Step notes on a minibinder for a NifU-like protein

The target is the NifU-like protein from Bacillota, possibly one domain of it.

Target sequence: MNEHDKHHAEKEVLDSLHGKYSETVIDHAKNPRNLGSLPKSDGFAQSMSAECGDTLSMWVSVQNDTITRATFWTDGCVPTLASGSITTVLAKGRSVQEAKSISKDEIMEALGGLPEVHEHCAEWAAETLNMAIEDYLELARIKRKNLT

Starting binder sequence: SKYIRYIIELFAAIEELPEELREEVKKRLEKLFDLPLKKAREEIKEIEKLVEEQGDYSPDVVEKIREVAEDMLEELEEARRYR

Every structure and binding outcome below is a computed estimate, not a measurement, and would need experiments to confirm it.

Step 1 tried the substitution leucine 35 to glutamate. Predicted affinity: a plain decline from the best design so far, which was still the starting design. Leu35, in a binder loop, had lightly touched the target's Gly76 and Cys77; Glu35 kept only a slight contact with Cys77. Nearby, binder Leu37 lost its backbone hydrogen bond with target Asp75, while binder Arg80 gained a salt bridge to that residue. A negative charge probably suits this spot less well than a greasy side chain. The starting design was kept.

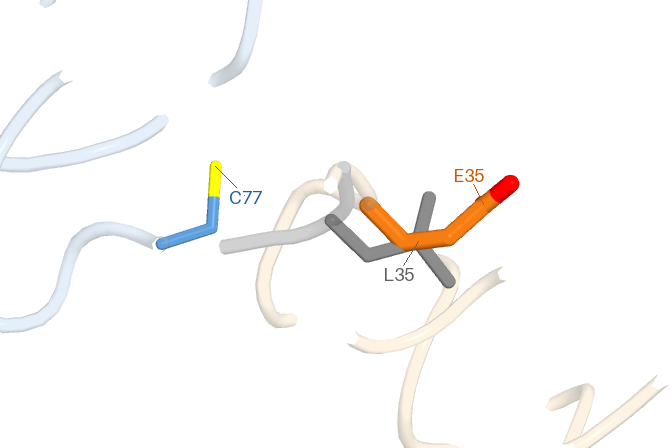
Leucine 35 to glutamate, with the old side chain in gray, the new one in orange and target Cys77 in blue. Only one of the repeated predictions is pictured each time, with dashes for its possible hydrogen bonds; the description keeps to bonds found in a majority of the models.

Step 2 was alanine 13 to phenylalanine. Swapping it in was predicted to leave a much weaker binder of the target. Ala13, on the binder's first helix, had made only light contact with target Met1. With Phe13 the model gave no dependable placement, so there were no new contacts to read. The far larger side chain may have been too bulky here. The starting design stayed in place.

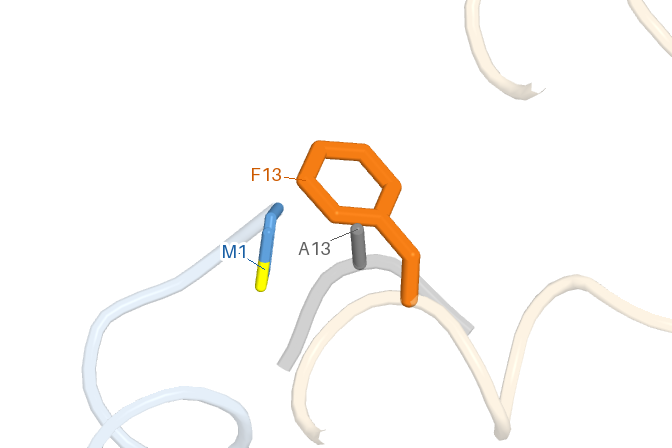
Alanine 13 to phenylalanine, near target Met1.

Step 3 combined glutamate 15 to lysine, glutamate 30 to arginine, leucine 37 to phenylalanine and arginine 83 to asparagine. Scored against the best design so far, the variant's predicted binding was judged worse. Glu15 had sat near target Glu12, like charge facing like; Lys15 formed a salt bridge with target Asp5 instead. Arg30 kept Glu30's contact with target Ser16 and added a salt bridge to Glu12. Against that, Phe37 lost the backbone hydrogen bond with target Asp75. Asn83 still lay against Gln46, reached Trp73 and gained a backbone hydrogen bond to Gln46. The new charge pairs evidently did not make up for the rest, but the step cannot say which substitution did the harm. None was carried forward.

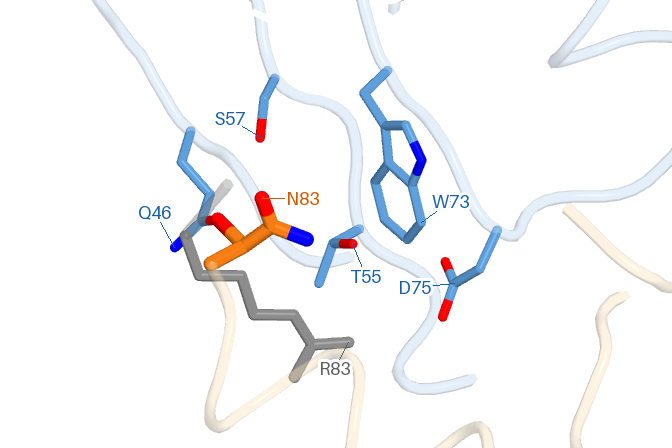
Arginine 83 to asparagine, with target Gln46, Thr55, Ser57, Trp73 and Asp75.

Step 4 was arginine 83 to glutamine. The thing to know about it is that it was predicted to leave the interaction with the target about as it was. Arg83, in the binder's C-terminal loop, had rested against target Gln46, and Gln83 did the same. Both side chains are long and polar, which may be why the exchange mattered so little. With no gain, the starting design remained the best design so far.

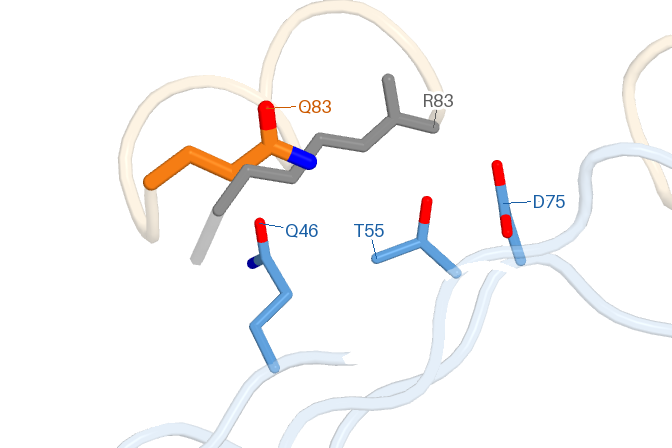
Arginine 83 to glutamine, with target Gln46, Thr55 and Asp75.

Step 5 brought together isoleucine 4 to threonine, isoleucine 7 to leucine, phenylalanine 11 to tyrosine and lysine 26 to proline. This set was predicted to render the binder far less sticky toward the target. Before it, Ile4 had lain against target Leu17, Ala29 and Lys30, Ile7 against Val13, and Phe11 against Ala9, Glu12 and Val13, while Lys26 held a salt bridge with Glu12. No trustworthy placement came back for the variant. Proline fits poorly inside a helix and cannot replace lysine's charge, which may have contributed, but the four were never separated. All were dropped.

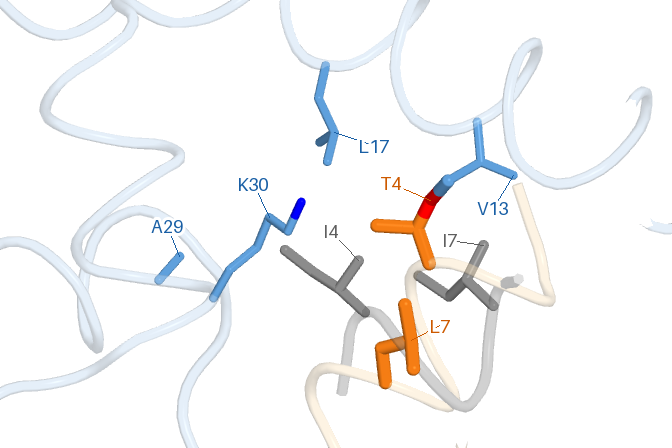
Isoleucine 4 to threonine and isoleucine 7 to leucine, with target Val13, Leu17, Ala29 and Lys30.

Step 6 made four substitutions: isoleucine 4 to methionine, alanine 13 to tryptophan, phenylalanine 33 to tyrosine and lysine 39 to methionine. Carrying them, the binder was predicted to attach far less firmly. Phe33, in the loop after the second helix, had filled a greasy patch of target Val13, Leu17 and Val78 and shared a backbone hydrogen bond with Val78. Lys39 had only grazed target Cys52. The variant had no reliable modelled position. Tryptophan is much larger than the alanine it replaced, a possible cause among several. The starting design was kept again.

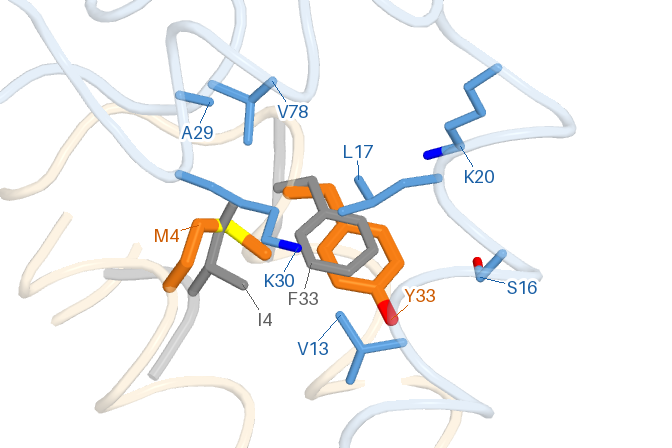
Phenylalanine 33 to tyrosine and isoleucine 4 to methionine, with target Val13, Ser16, Leu17, Lys20, Ala29, Lys30 and Val78.

Step 7 was alanine 79 to glycine. Predicted affinity: a large improvement over the best design so far. Ala79, on the fourth helix, had rested against target Trp73; Gly79 only skimmed it, while binder Arg83 picked up a contact with target Phe44. Losing a methyl group may have given more room beside the bulky tryptophan, though the contacts alone do not account for so large a gain. Gly79 was carried forward.

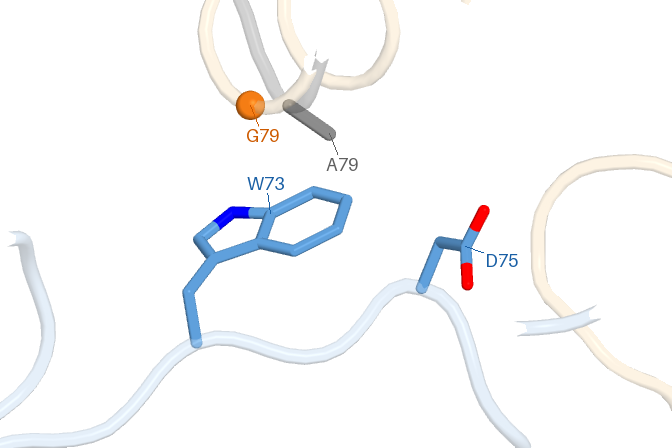
Alanine 79 to glycine, with target Trp73 and Asp75.

Step 8 tested isoleucine 7 to valine, isoleucine 8 to leucine, phenylalanine 33 to leucine and leucine 37 to methionine. Swapping them in was predicted to leave a much weaker binder. Val7 touched target Val13 only lightly, Leu8 lost Ala9, and Leu33 lost Val13 while keeping Leu17 and Val78. Met37 kept both the contact and the backbone hydrogen bond with Asp75. Elsewhere, binder Asp34 lost its hydrogen bond to target His118. Smaller greasy side chains at 7 and 33 may fill the surface less well, but the blame cannot be divided. The Gly79 design stood.

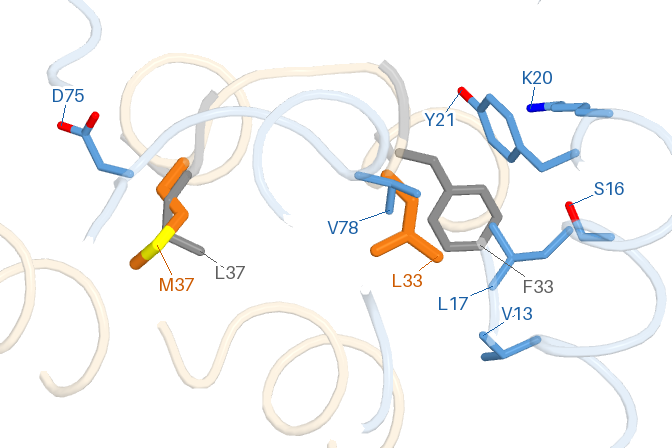
Phenylalanine 33 to leucine and leucine 37 to methionine, with target Val13, Ser16, Leu17, Lys20, Tyr21, Asp75 and Val78.

Step 9 was leucine 37 to phenylalanine, this time alone. Scored against the best design so far, its predicted binding was judged worse. Phe37, at the start of the third helix, kept Leu37's contacts with target Asp75 and added a backbone hydrogen bond with Gly76. The losses were nearby: binder Phe33 gave up its backbone hydrogen bond with Val78, and Glu30 its backbone hydrogen bond to Lys20. The bulkier ring may have disturbed these neighbors. Leu37 was retained.

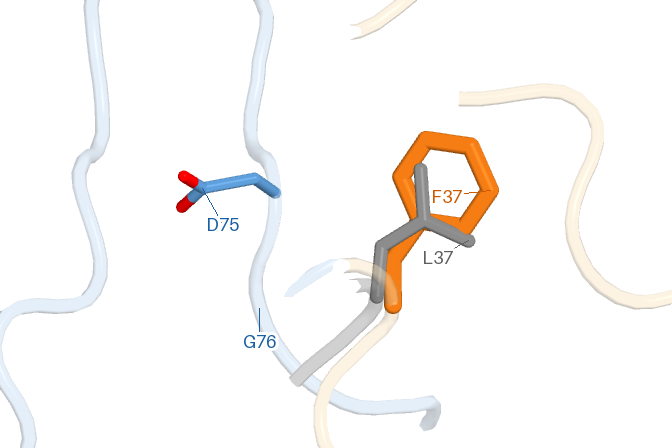
Leucine 37 to phenylalanine, with target Asp75 and Gly76.

Step 10 was alanine 13 to serine. The thing to know about it is that it was predicted to weaken the interaction with the target. Like Ala13, Ser13 only brushed target Met1, and no other contact changed. The contacts do not explain the decline. Ala13 stayed.

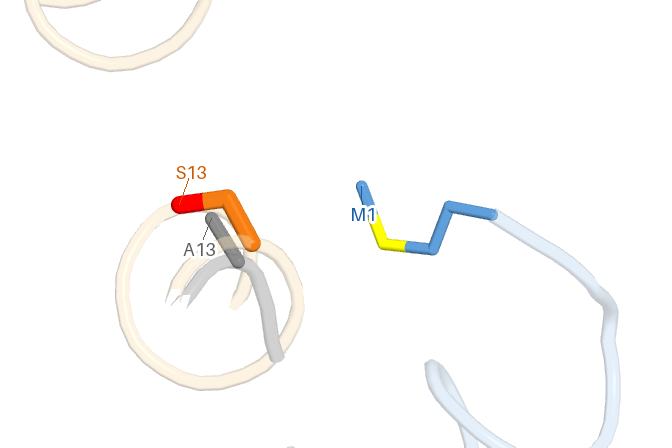
Alanine 13 to serine, near target Met1.

Step 11 joined isoleucine 4 to valine, glutamate 15 to lysine, proline 36 to serine and leucine 76 to isoleucine. Together they were predicted to render the binder stickier toward the target. Val4 kept all of Ile4's contacts with Leu17, Ala29 and Lys30. Lys15 replaced a like-charge clash with a salt bridge to target Glu12, and also bonded to and rested against His8. Ser36 and Ile76 touched the target more lightly than their predecessors. Elsewhere, binder Arg80 gained a hydrogen bond to the backbone of Gly53 and Glu75 one to Trp73. The charge reversal at 15 is a plausible help, but no single substitution can be credited. All four joined Gly79 in the best design so far.

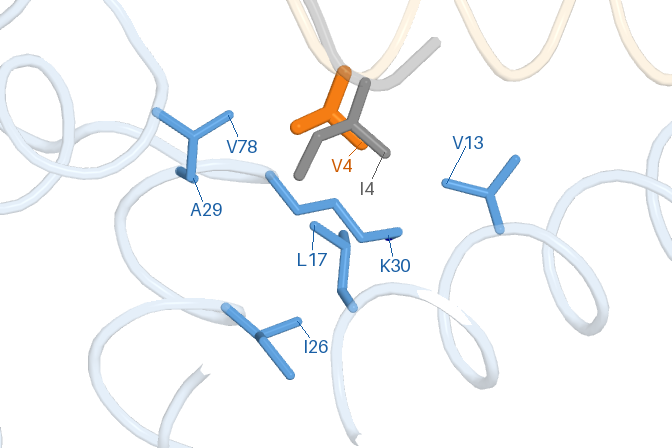
Isoleucine 4 to valine, with target Val13, Leu17, Ile26, Ala29, Lys30 and Val78.

Step 12 combined isoleucine 8 to alanine, lysine 31 to serine, serine 36 to leucine and tyrosine 82 to arginine. Carrying them, the binder was predicted to attach far less firmly. Ile8 had covered target Ala9, Glu10 and Val13, and Tyr82 had lain against Ser37, Trp59 and Trp73; Lys31 and Ser36 had made only light contacts. The variant could not be placed with confidence. Alanine is smaller than isoleucine and arginine lacks tyrosine's ring, so lost packing is a fair suspicion. Nothing was carried forward.

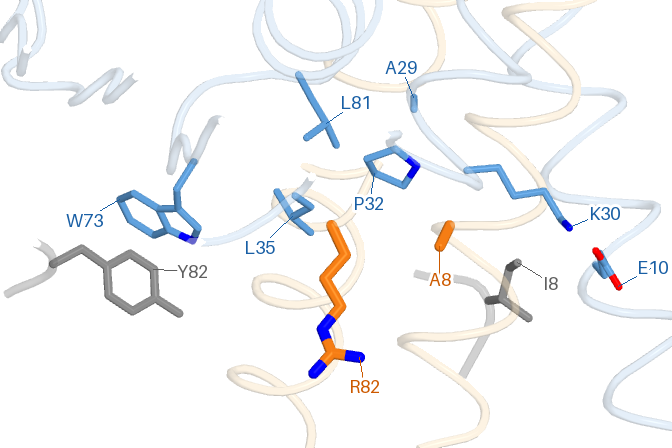
Tyrosine 82 to arginine and isoleucine 8 to alanine, laid onto the earlier design's pose, with target Glu10, Ala29, Lys30, Pro32, Leu35, Trp73 and Leu81.

Step 13 made isoleucine 7 to tyrosine, lysine 15 to glutamate, glycine 79 to asparagine and tyrosine 82 to isoleucine. Predicted affinity: a decline from the best design so far. Tyr7 and Asn79 gained fuller contact with target Val13 and Trp73. Glu15 kept a hydrogen bond to His8 but again faced Glu12 with like charge, and Ile82 only skimmed Ser37 and Trp59, no longer reaching Trp73. The restored repulsion may have hurt, though the effects are tangled. The step 11 design was kept.

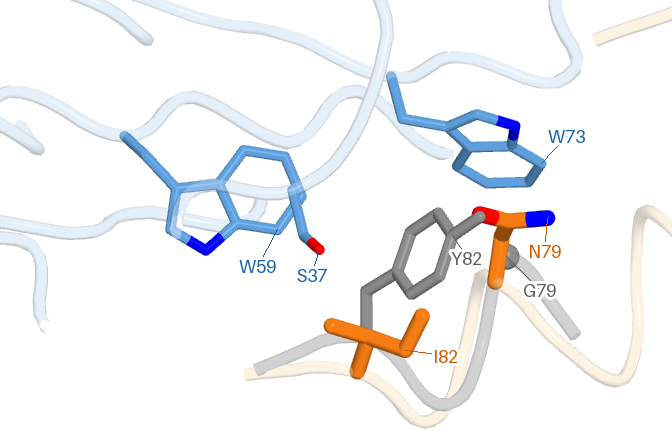
Tyrosine 82 to isoleucine and glycine 79 to asparagine, with target Ser37, Trp59 and Trp73.

Step 14 was arginine 83 to leucine. Swapping it in was predicted to leave a weaker binder of the target. Arg83 had rested against Phe44 and made a backbone hydrogen bond to Trp59; Leu83 lost both and settled against Gln46. Binder Glu75 and Arg80 also lost their hydrogen bonds to Trp73 and the Gly53 backbone. A nonpolar side chain probably suits polar Gln46 less well. Arg83 was retained.

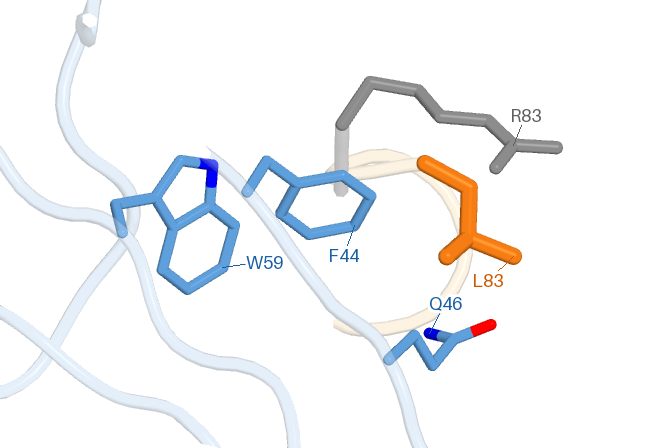
Arginine 83 to leucine, with target Phe44, Gln46 and Trp59.

Step 15 grouped phenylalanine 11 to serine, glutamate 30 to alanine, aspartate 34 to glutamate and lysine 39 to glutamine. Scored against the best design so far, the variant's predicted binding was judged worse. Ser11 only grazed Ala9 and Val13, and Ala30 lost its backbone hydrogen bond to Lys20. Glu34 kept the salt bridge with Lys20 but not the hydrogen bonds to Tyr21 and His118. Gln39 touched Cys52 as lightly as Lys39 had. Small, polar serine is a poor substitute for a greasy ring, though the others may share the blame. All four were set aside.

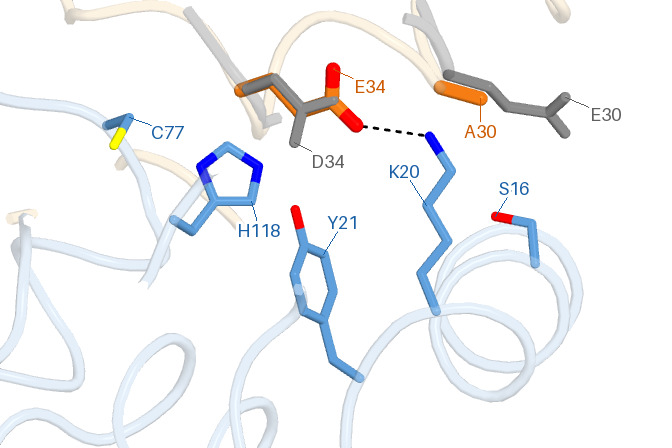
Aspartate 34 to glutamate and glutamate 30 to alanine, with target Ser16, Lys20, Tyr21, Cys77 and His118.

Step 16 put in isoleucine 8 to threonine, glutamate 9 to phenylalanine, leucine 35 to tryptophan and isoleucine 76 to valine. The thing to know about this set is that it was predicted to weaken the interaction greatly. Ile8 had been the main contact among the four, against Ala9, Glu10 and Val13; the others had touched the target lightly. The model found no dependable placement. Threonine is more polar than isoleucine, which may suit that greasy surface less, but the cause stays open. The step 11 design remained.

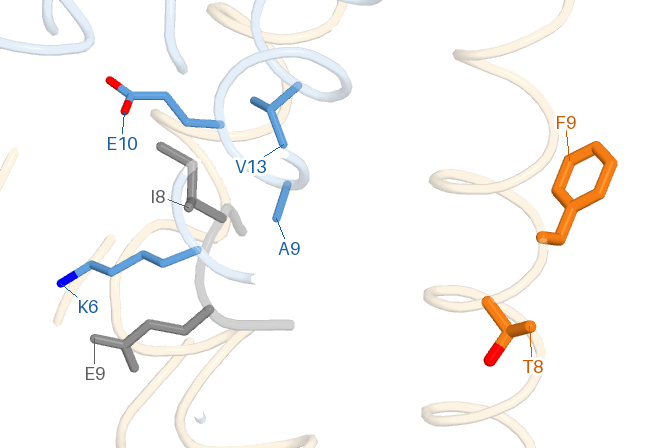
Isoleucine 8 to threonine and glutamate 9 to phenylalanine, laid onto the earlier design's pose, with target Lys6, Ala9, Glu10 and Val13.

Step 17 combined valine 4 to leucine, alanine 12 to leucine, glutamate 75 to asparagine and tyrosine 82 to tryptophan. They were predicted to render the binder less sticky toward the target. Leu4 matched Val4's contacts, Leu12 spread from Met1 to Asp5, Lys6 and Ala9, and Trp82 added Gly36 to Tyr82's contacts. But Asn75 lost the hydrogen bond to Trp73, and binder Lys15 lost its hydrogen bond to His8. Extra greasy contact apparently did not repay those polar losses. None was kept.

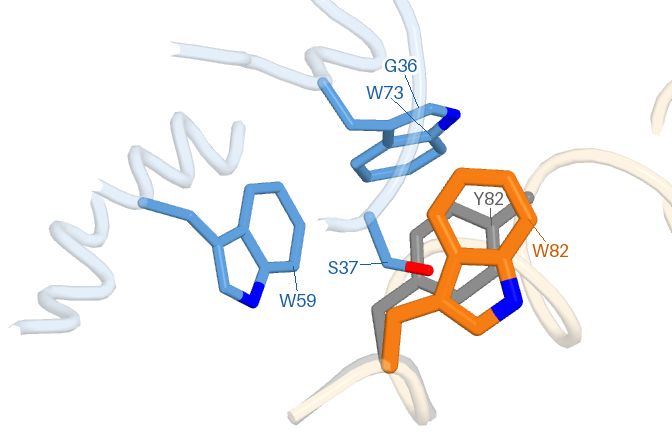
Tyrosine 82 to tryptophan, with target Gly36, Ser37, Trp59 and Trp73.

The best design overall was therefore the one from step 11, predicted to bind far better than the start. It carries valine 4, lysine 15, serine 36, isoleucine 76 and glycine 79.

Final binder sequence: SKYVRYIIELFAAIKELPEELREEVKKRLEKLFDLSLKKAREEIKEIEKLVEEQGDYSPDVVEKIREVAEDMLEEIEEGRRYR

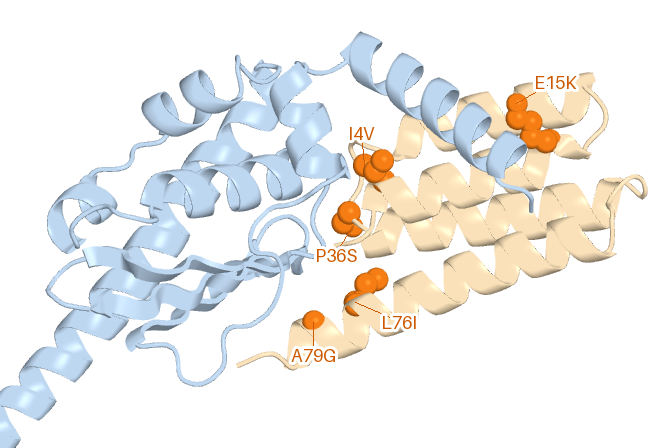
The whole final complex, target in pale blue and binder in pale orange, with the side chains that differ from the start as orange spheres.

What this target seems to want, as far as the predictions go, is a greasy first helix with a positive charge near its end. They favor valine or isoleucine at 4, isoleucine at 8 and phenylalanine at 11, against target Ala9, Val13 and Leu17; the replacements tried at 8 and 11 fared worse, but always in company. Position 13 favors alanine: phenylalanine and serine each did worse alone. Lysine at 15 suits target Glu12 and His8, though it appeared in both a better and a worse group. In the next loop, the predictions favor phenylalanine at 33 for the Val13, Leu17 and Val78 patch, and aspartate at 34 for Lys20, Tyr21 and His118, again on grouped evidence. Leucine is favored at 35 over glutamate and at 37 over phenylalanine, both from single substitutions. Near Trp73, glycine at 79 has the clearest support, and glutamate 75 and arginine 80 add polar contacts. Tyrosine at 82 outlasted arginine, isoleucine and tryptophan, all tried in groups. At 83 a long polar side chain is favored, with arginine and glutamine about equal and leucine worse. The things to avoid are bulk at 13, negative charge at 15 or 35, and trading polar contacts for more greasy surface.